Changes to a minibinder against an Aeribacillus pallidus DUF4007 protein

The target is the DUF4007 domain-containing protein from Aeribacillus pallidus.

Target sequence: MILYYYLCLSDRLIYDFVIDTVYSRYIKGFLGVSNLDSENFLIKSSETHEEMKNWSERTYKDLKTALITVLLEIGFIKNRKNPVFNESLYISNKVFGYLLYFNKDIIKTIDHLNNHDDFKLFLLDKAHRKLLLKELETNGVVYLDDEGKEIKIEYLFPSLKEYVENYVVGKNA

Starting binder sequence: MSEEELDDAIVDFLVEQGEEVKKFRREREERGEGYVSALDASDELSKENYNFFDKILSKLKEEMSVEEFNEYLR

All structures and binding effects described here are computed predictions, not measurements.

The first design makes the change E33->I in the binder's long loop, where the glutamate only grazes target E51. It is favored by the calculation and becomes the working design. The isoleucine finds no lasting partner, but binder Y35 gains contact with target S45, while binder R25 loses its salt bridge to target D118. The benefit may come from removing a negative charge near target E51, or from letting the loop settle differently.

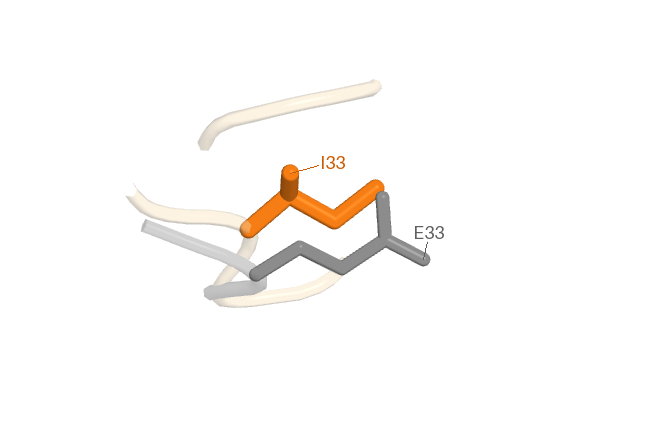
E33->I is shown with the old side chain gray and the new one orange; target residues, blue in close-ups, are too distant to appear here. Each close-up shows one of several predicted models, with close polar atoms joined by dashes; the text counts only contacts that most of the models share.

Further along the loop, L39->F replaces a leucine that rests against target D62, L63 and A66. The calculation has no real preference, so the leucine stays. Phenylalanine keeps target L63 and A66 but leaves D62, suggesting that its extra bulk finds no additional surface to cover.

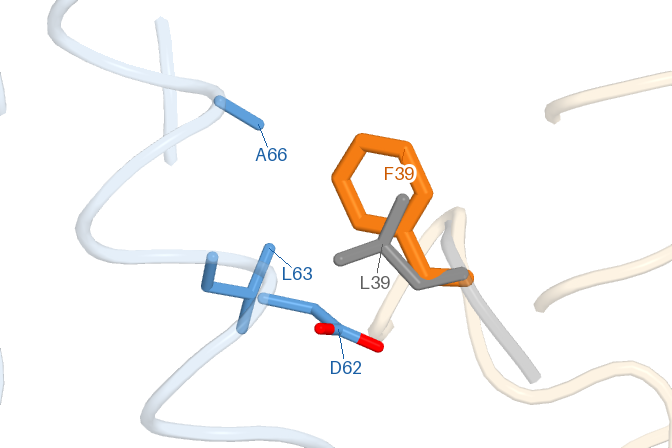
L39->F is shown with target D62, L63 and A66.

The next design combines E3->D, D7->A and F52->Y. Binder E3 forms a salt bridge with target K171, while D7 and F52 lie against target V169 and S10, respectively. The combination is strongly disfavored and is dropped. The shorter D3 loses the salt bridge, whereas A7 and Y52 keep their predecessors' partners. Binder Y35 also leaves target S45, and binder V66 leaves target L3. The lost charge pair may contribute, but the three effects cannot be separated.

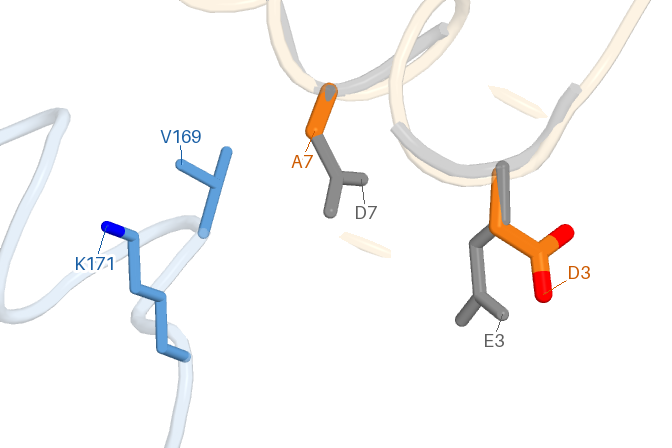
D7->A and E3->D appear with target V169 and K171.

D7->N, G18->A and Y72->K are made together. Binder D7 and Y72 both touch target V169, and G18 sits at the edge of contact with target Y6, Y98 and F102. The result is about level with the working design, and none is kept. N7 stays on target V169 and A18 reaches target F102, but K72 has no stable partner. Binder V11 loses target V169, and binder F69 and L73 lose target I2, so gains and losses may cancel.

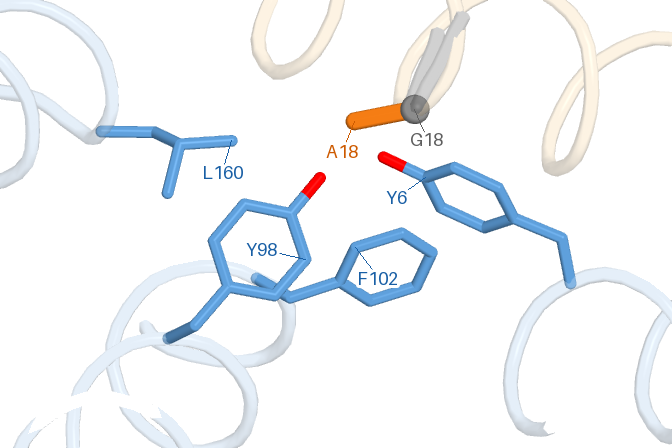
G18->A is drawn among target Y6, Y98, F102 and L160.

In the binder's second helix, N49->T alters a residue that brushes target S10 and D11. This is neither favored nor disfavored, and N49 remains. Threonine sits more closely against target D11, but that modest contact with a charged loop residue seems to add little.

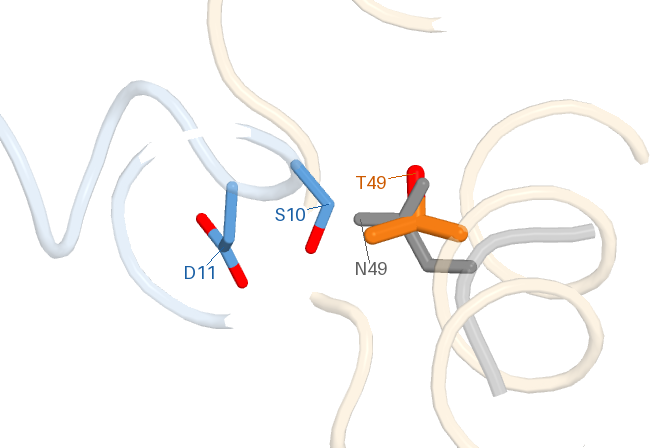
N49->T is shown beside target S10 and D11.

V11->I enlarges a first-helix side chain that contacts target V164, E165 and V169. The calculation rates the two designs alike, so valine is retained. Isoleucine meets the same residues, which suggests that valine already covers the useful surface. Elsewhere, binder R25 regains its salt bridge to target D118 and binder I10 loses target V169.

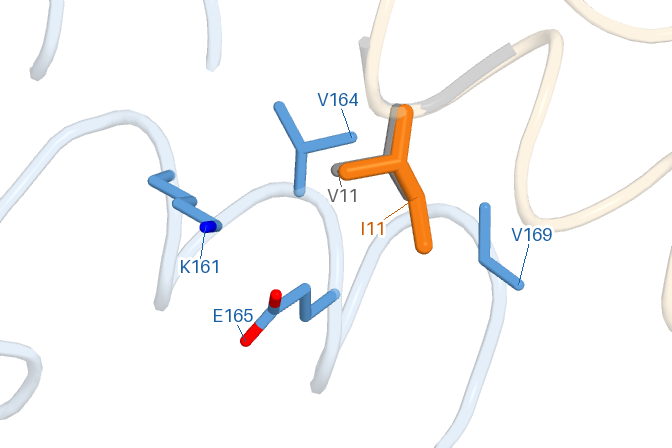
V11->I appears with target K161, V164, E165 and V169.

Another design joins E3->P, L14->Y and L39->N. Binder E3 pairs with target K171, and L39 touches target D62, L63 and A66. Binder L14 nestles among target I2, Y98 and V164, with backbone hydrogen bonds to target Y6 and Y98. The calculation disfavors this set by a wide margin, and it is discarded. Y14 preserves the leucine's contacts, but P3 loses the salt bridge and N39 only skims its patch. Binder F13 and I56 also lose target Y6, and binder L57 loses target L3. A polar amide probably suits the largely nonpolar patch poorly, though any of the changes could have loosened the helices.

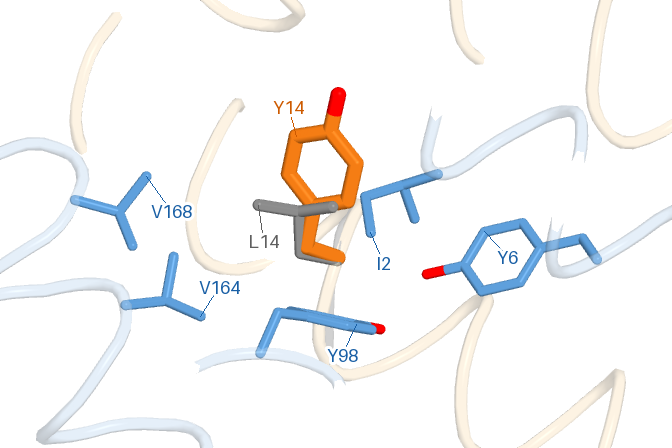
L14->Y is drawn with target I2, Y6, Y98, V164 and V168.

D7->N and Y72->K return, now with S65->T. Binder D7 and Y72 lie on target V169, while S65 has no regular target contact. This design is favored by the calculation, and all three changes carry forward. N7 keeps its packing and adds a hydrogen bond to the backbone of target V169, plausibly because an amide can donate where a carboxylate cannot. T65 remains off the interface, and K72 only grazes target K94 and V168. Binder L73 gains a backbone hydrogen bond to target S92, while binder V11 loses target V169. The new bonds may help, but the same pair gives no gain alongside G18->A, and no single change can take the credit.

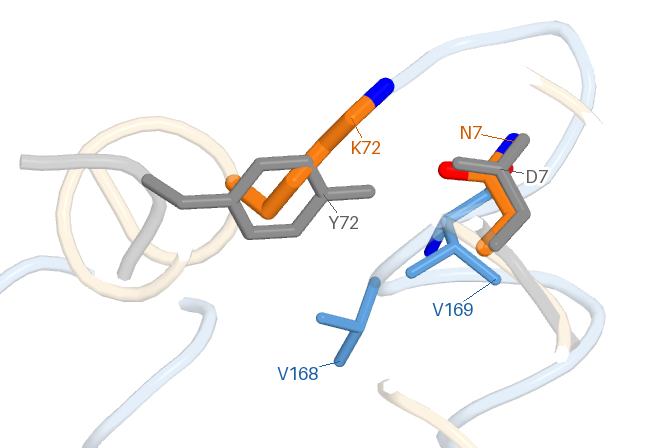
Y72->K and D7->N are shown with target V168 and V169.

G34->K adds a long, positive side chain where the binder's glycine lightly touches target R12 and E51. The calculation is indifferent, and glycine stays. Lysine remains just as peripheral and forms no salt bridge with target E51, perhaps because the neighboring arginine offsets the attraction. Binder N49 loses a hydrogen bond to the backbone of target S10.

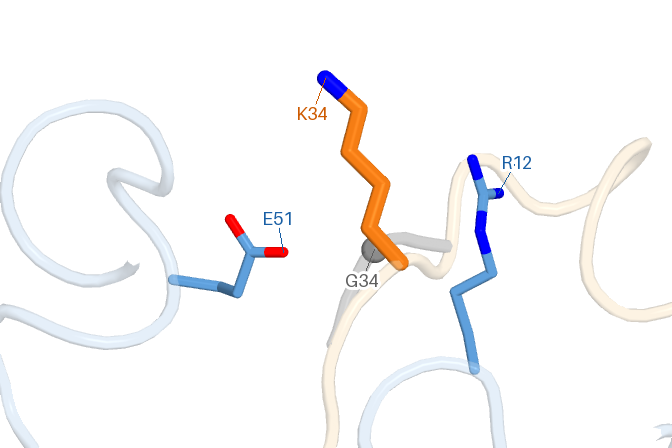
G34->K appears near target R12 and E51.

Y35->R replaces a binder tyrosine enclosed by target R12, L13, D16, S45, H49, E51, M52 and W55. It hydrogen bonds to target D16 and, through its backbone, to target E51. The change is disfavored and is not kept. Arginine makes salt bridges with target D16 and D20 and hydrogen bonds with S45 and H49, but gives up packing against target R12, E51 and W55. Binder R25 and S37 gain contacts, while G18 loses its backbone bond to target Y6. The added polar interactions apparently cannot replace the fit of the tyrosine ring.

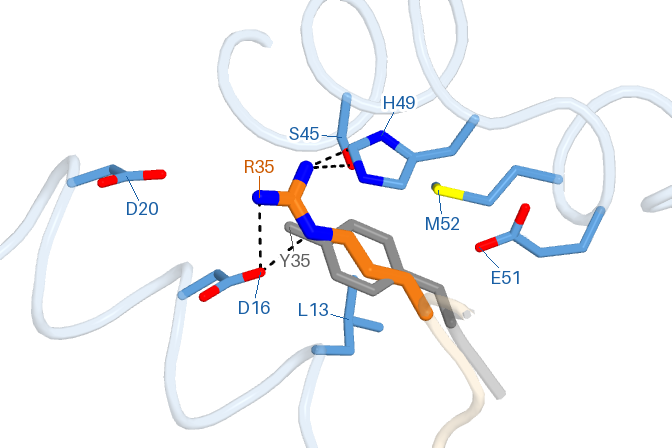
Y35->R is drawn among target L13, D16, D20, S45, H49, E51 and M52.

R25->V shortens a binder side chain that leans on target L9. The calculation sees little difference, leaving the working design as it is. Valine still reaches target L9, so a small nonpolar contact appears sufficient, and the arginine's occasional salt bridge to target D118 is probably dispensable.

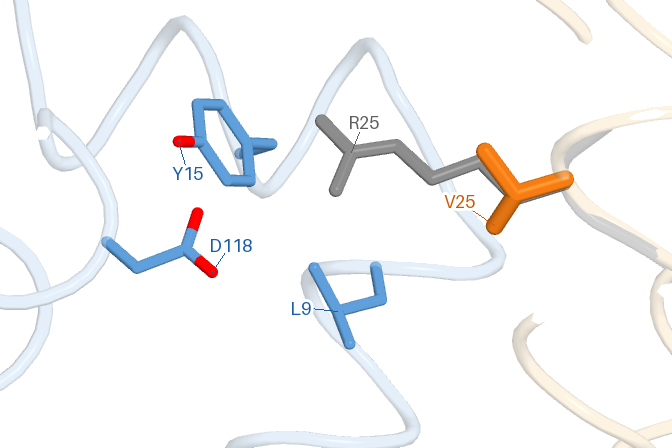
R25->V is shown with target L9, Y15 and D118.

Back in the loop, V36->A trims a residue in marginal contact with target D11, L13 and W55. The calculation favors it, and it enters the working design. Alanine is equally marginal, but its neighbors engage further: binder S37 hydrogen bonds to target D11 and touches target L13, and binder L39 reaches target L67. Binder N49 loses its bond to the backbone of target S10. Removing a branched side chain probably lets the loop seat more closely.

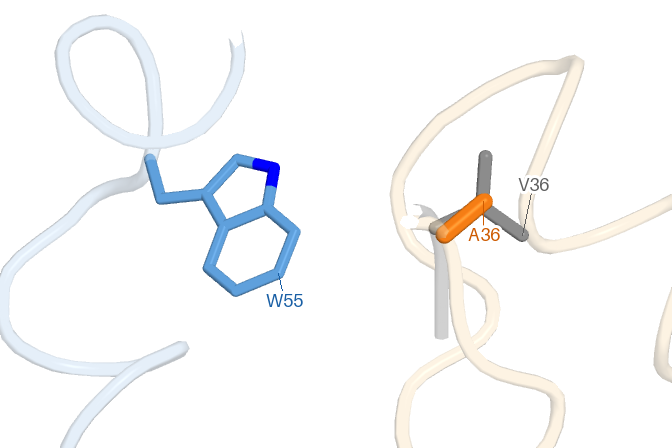
V36->A appears beside target W55.

L39->F is tried on this background, where the leucine contacts target I14, A66, L67 and V70. Here it is disfavored by the calculation, and leucine is retained. The ring trades target L67 for L63, and binder S37 loses its hold on target D11 and L13. Binder D40 moves away from the like charge of target D62, evidently without compensating. Since the same change is neutral earlier, the reseated loop may have less room for a ring.

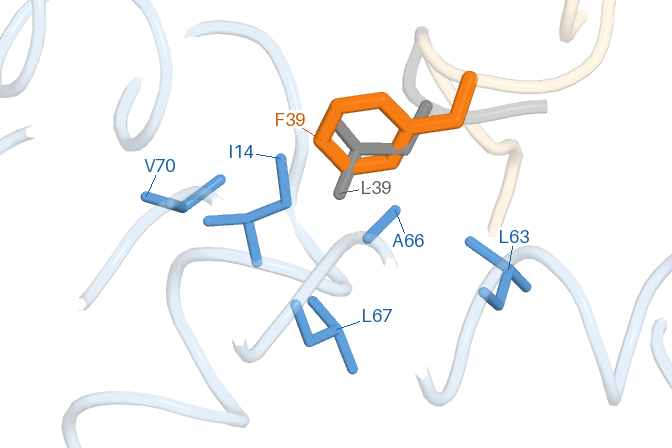
L39->F is drawn with target I14, L63, A66, L67 and V70.

A38->K, N49->I and V66->I come as a group. The backbone of binder A38 hydrogen bonds to target D11, N49 brushes target S10 and D11, and V66 rests on target L3. The group is heavily disfavored and set aside. K38 loses the backbone bond, I49 presses against target D11, and I66 scarcely reaches target L3. Binder L39 slips from target I14 and A66 toward D62, and binder Q17 leaves target Y6. Displacement of the loop is a plausible cause, though which change drives it is unresolved.

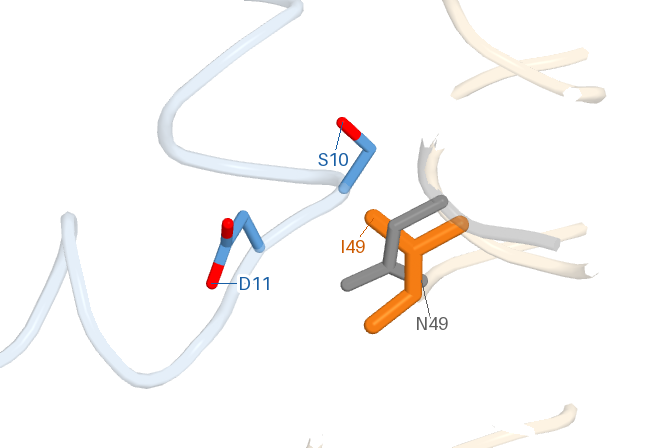
N49->I is shown next to target S10 and D11.

The next design carries L14->F, Y35->I and S37->R. Binder L14 sits among target I2, Y98 and V164, Y35 fills its pocket around target D16, and S37 engages target D11 and L13. The calculation strongly disfavors it, and nothing carries forward. F14 keeps its packing but loses the backbone bond to target Y6, and I35 no longer reaches target D16 or S45. R37 spreads over target D11, L13, W55 and L63 without the serine's hydrogen bond. Despite some new contacts elsewhere, binder L39 loses target A66 and L67, and binder F24 loses target S10. Lost hydrogen bonds and a shifted loop may share the blame.

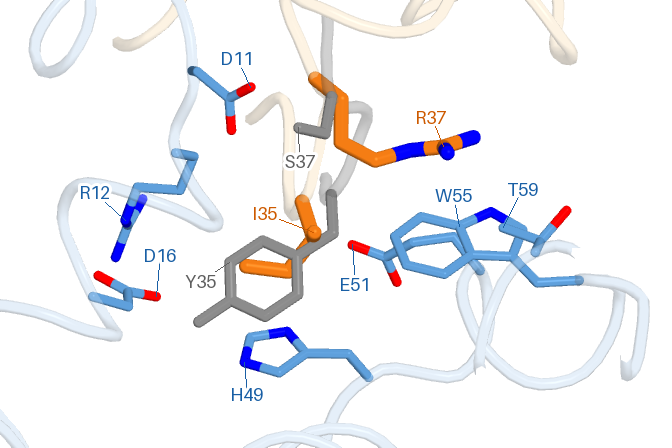
Y35->I and S37->R appear with target D11, R12, D16, H49, E51, W55 and T59.

E4->A, K22->R and Y35->W are tested together. Binder E4 has no consistent partner, K22 touches target F102 and bonds to its backbone, and Y35 occupies its pocket, bonded to target D16. This design is disfavored, so the working design stands. A4 and R22 behave like their predecessors. W35 gains target F41 and hydrogen bonds to target H49 instead of D16, but loses target R12 and W55. Binder Q17 also leaves target Y6. The larger ring is the likeliest cause, although it is not tested alone.

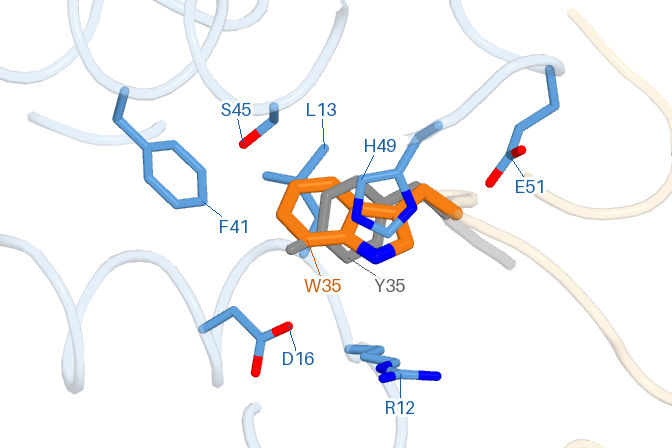
Y35->W is drawn among target R12, L13, D16, F41, S45, H49 and E51.

F53->Y adds a hydroxyl to a second-helix ring lying across target L3, Y6 and L7. The calculation favors neither version, and phenylalanine stays. Tyrosine hydrogen bonds to the backbone of target L3 and still touches L3 and L7, but leaves target Y6, in what looks like an even trade.

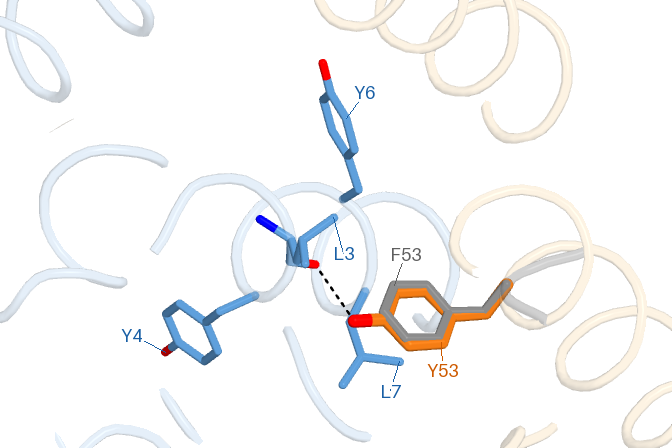
F53->Y is shown with target L3, Y4, Y6 and L7.

The best design overall carries D7->N, E33->I, V36->A, S65->T and Y72->K. It is strongly favored by the calculation over the starting binder, and its interface is predicted with confidence.

Final binder sequence: MSEEELNDAIVDFLVEQGEEVKKFRREREERGIGYASALDASDELSKENYNFFDKILSKLKEEMTVEEFNEKLR

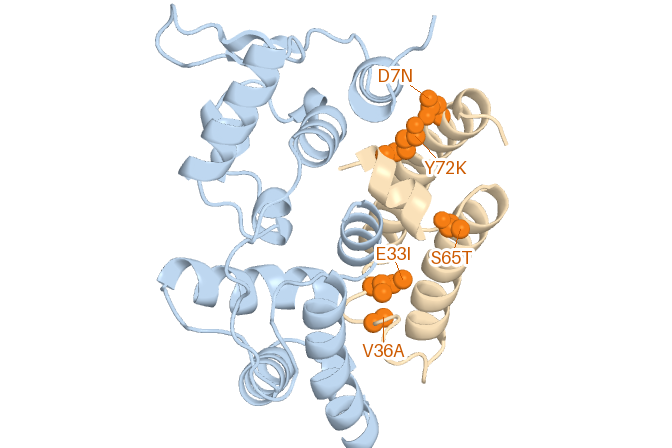
The whole final complex is shown with the target pale blue, the binder pale orange and the side chains that differ from the start as orange spheres.

The predictions favor a binder that covers the target's helical surface with nonpolar side chains. Binder F13, F53, I56, L57, L60, V66 and F69 surround target L3 and Y6, while I10, V11, L14 and L73 cover the region of target I2, Y98 and V164 through V169. Binder K22 bonds to the backbone of target F102, and N7 lies on target V169, although N7 is favored only in company with T65 and K72. Isoleucine at binder position 11, valine at 25, lysine at 34, threonine at 49 and tyrosine at 53 are tolerated without predicted gain.

The clearest preferences lie in the binder's loop. The predictions favor isoleucine over glutamate at 33, a tyrosine at 35 that both fills its pocket and bonds to target D16, and a small residue at 36. They also favor designs that keep S37 and the A38 backbone bonded to target D11, with leucine at 39 against target I14, A66, L67 and V70. They argue against arginine at 35 and, once the loop is seated, phenylalanine at 39. Other replacements of Y35, long positive side chains at 37 or 38, a polar residue at 39, aromatics at 14 and loss of E3 also warrant caution, though that evidence comes only from combined changes.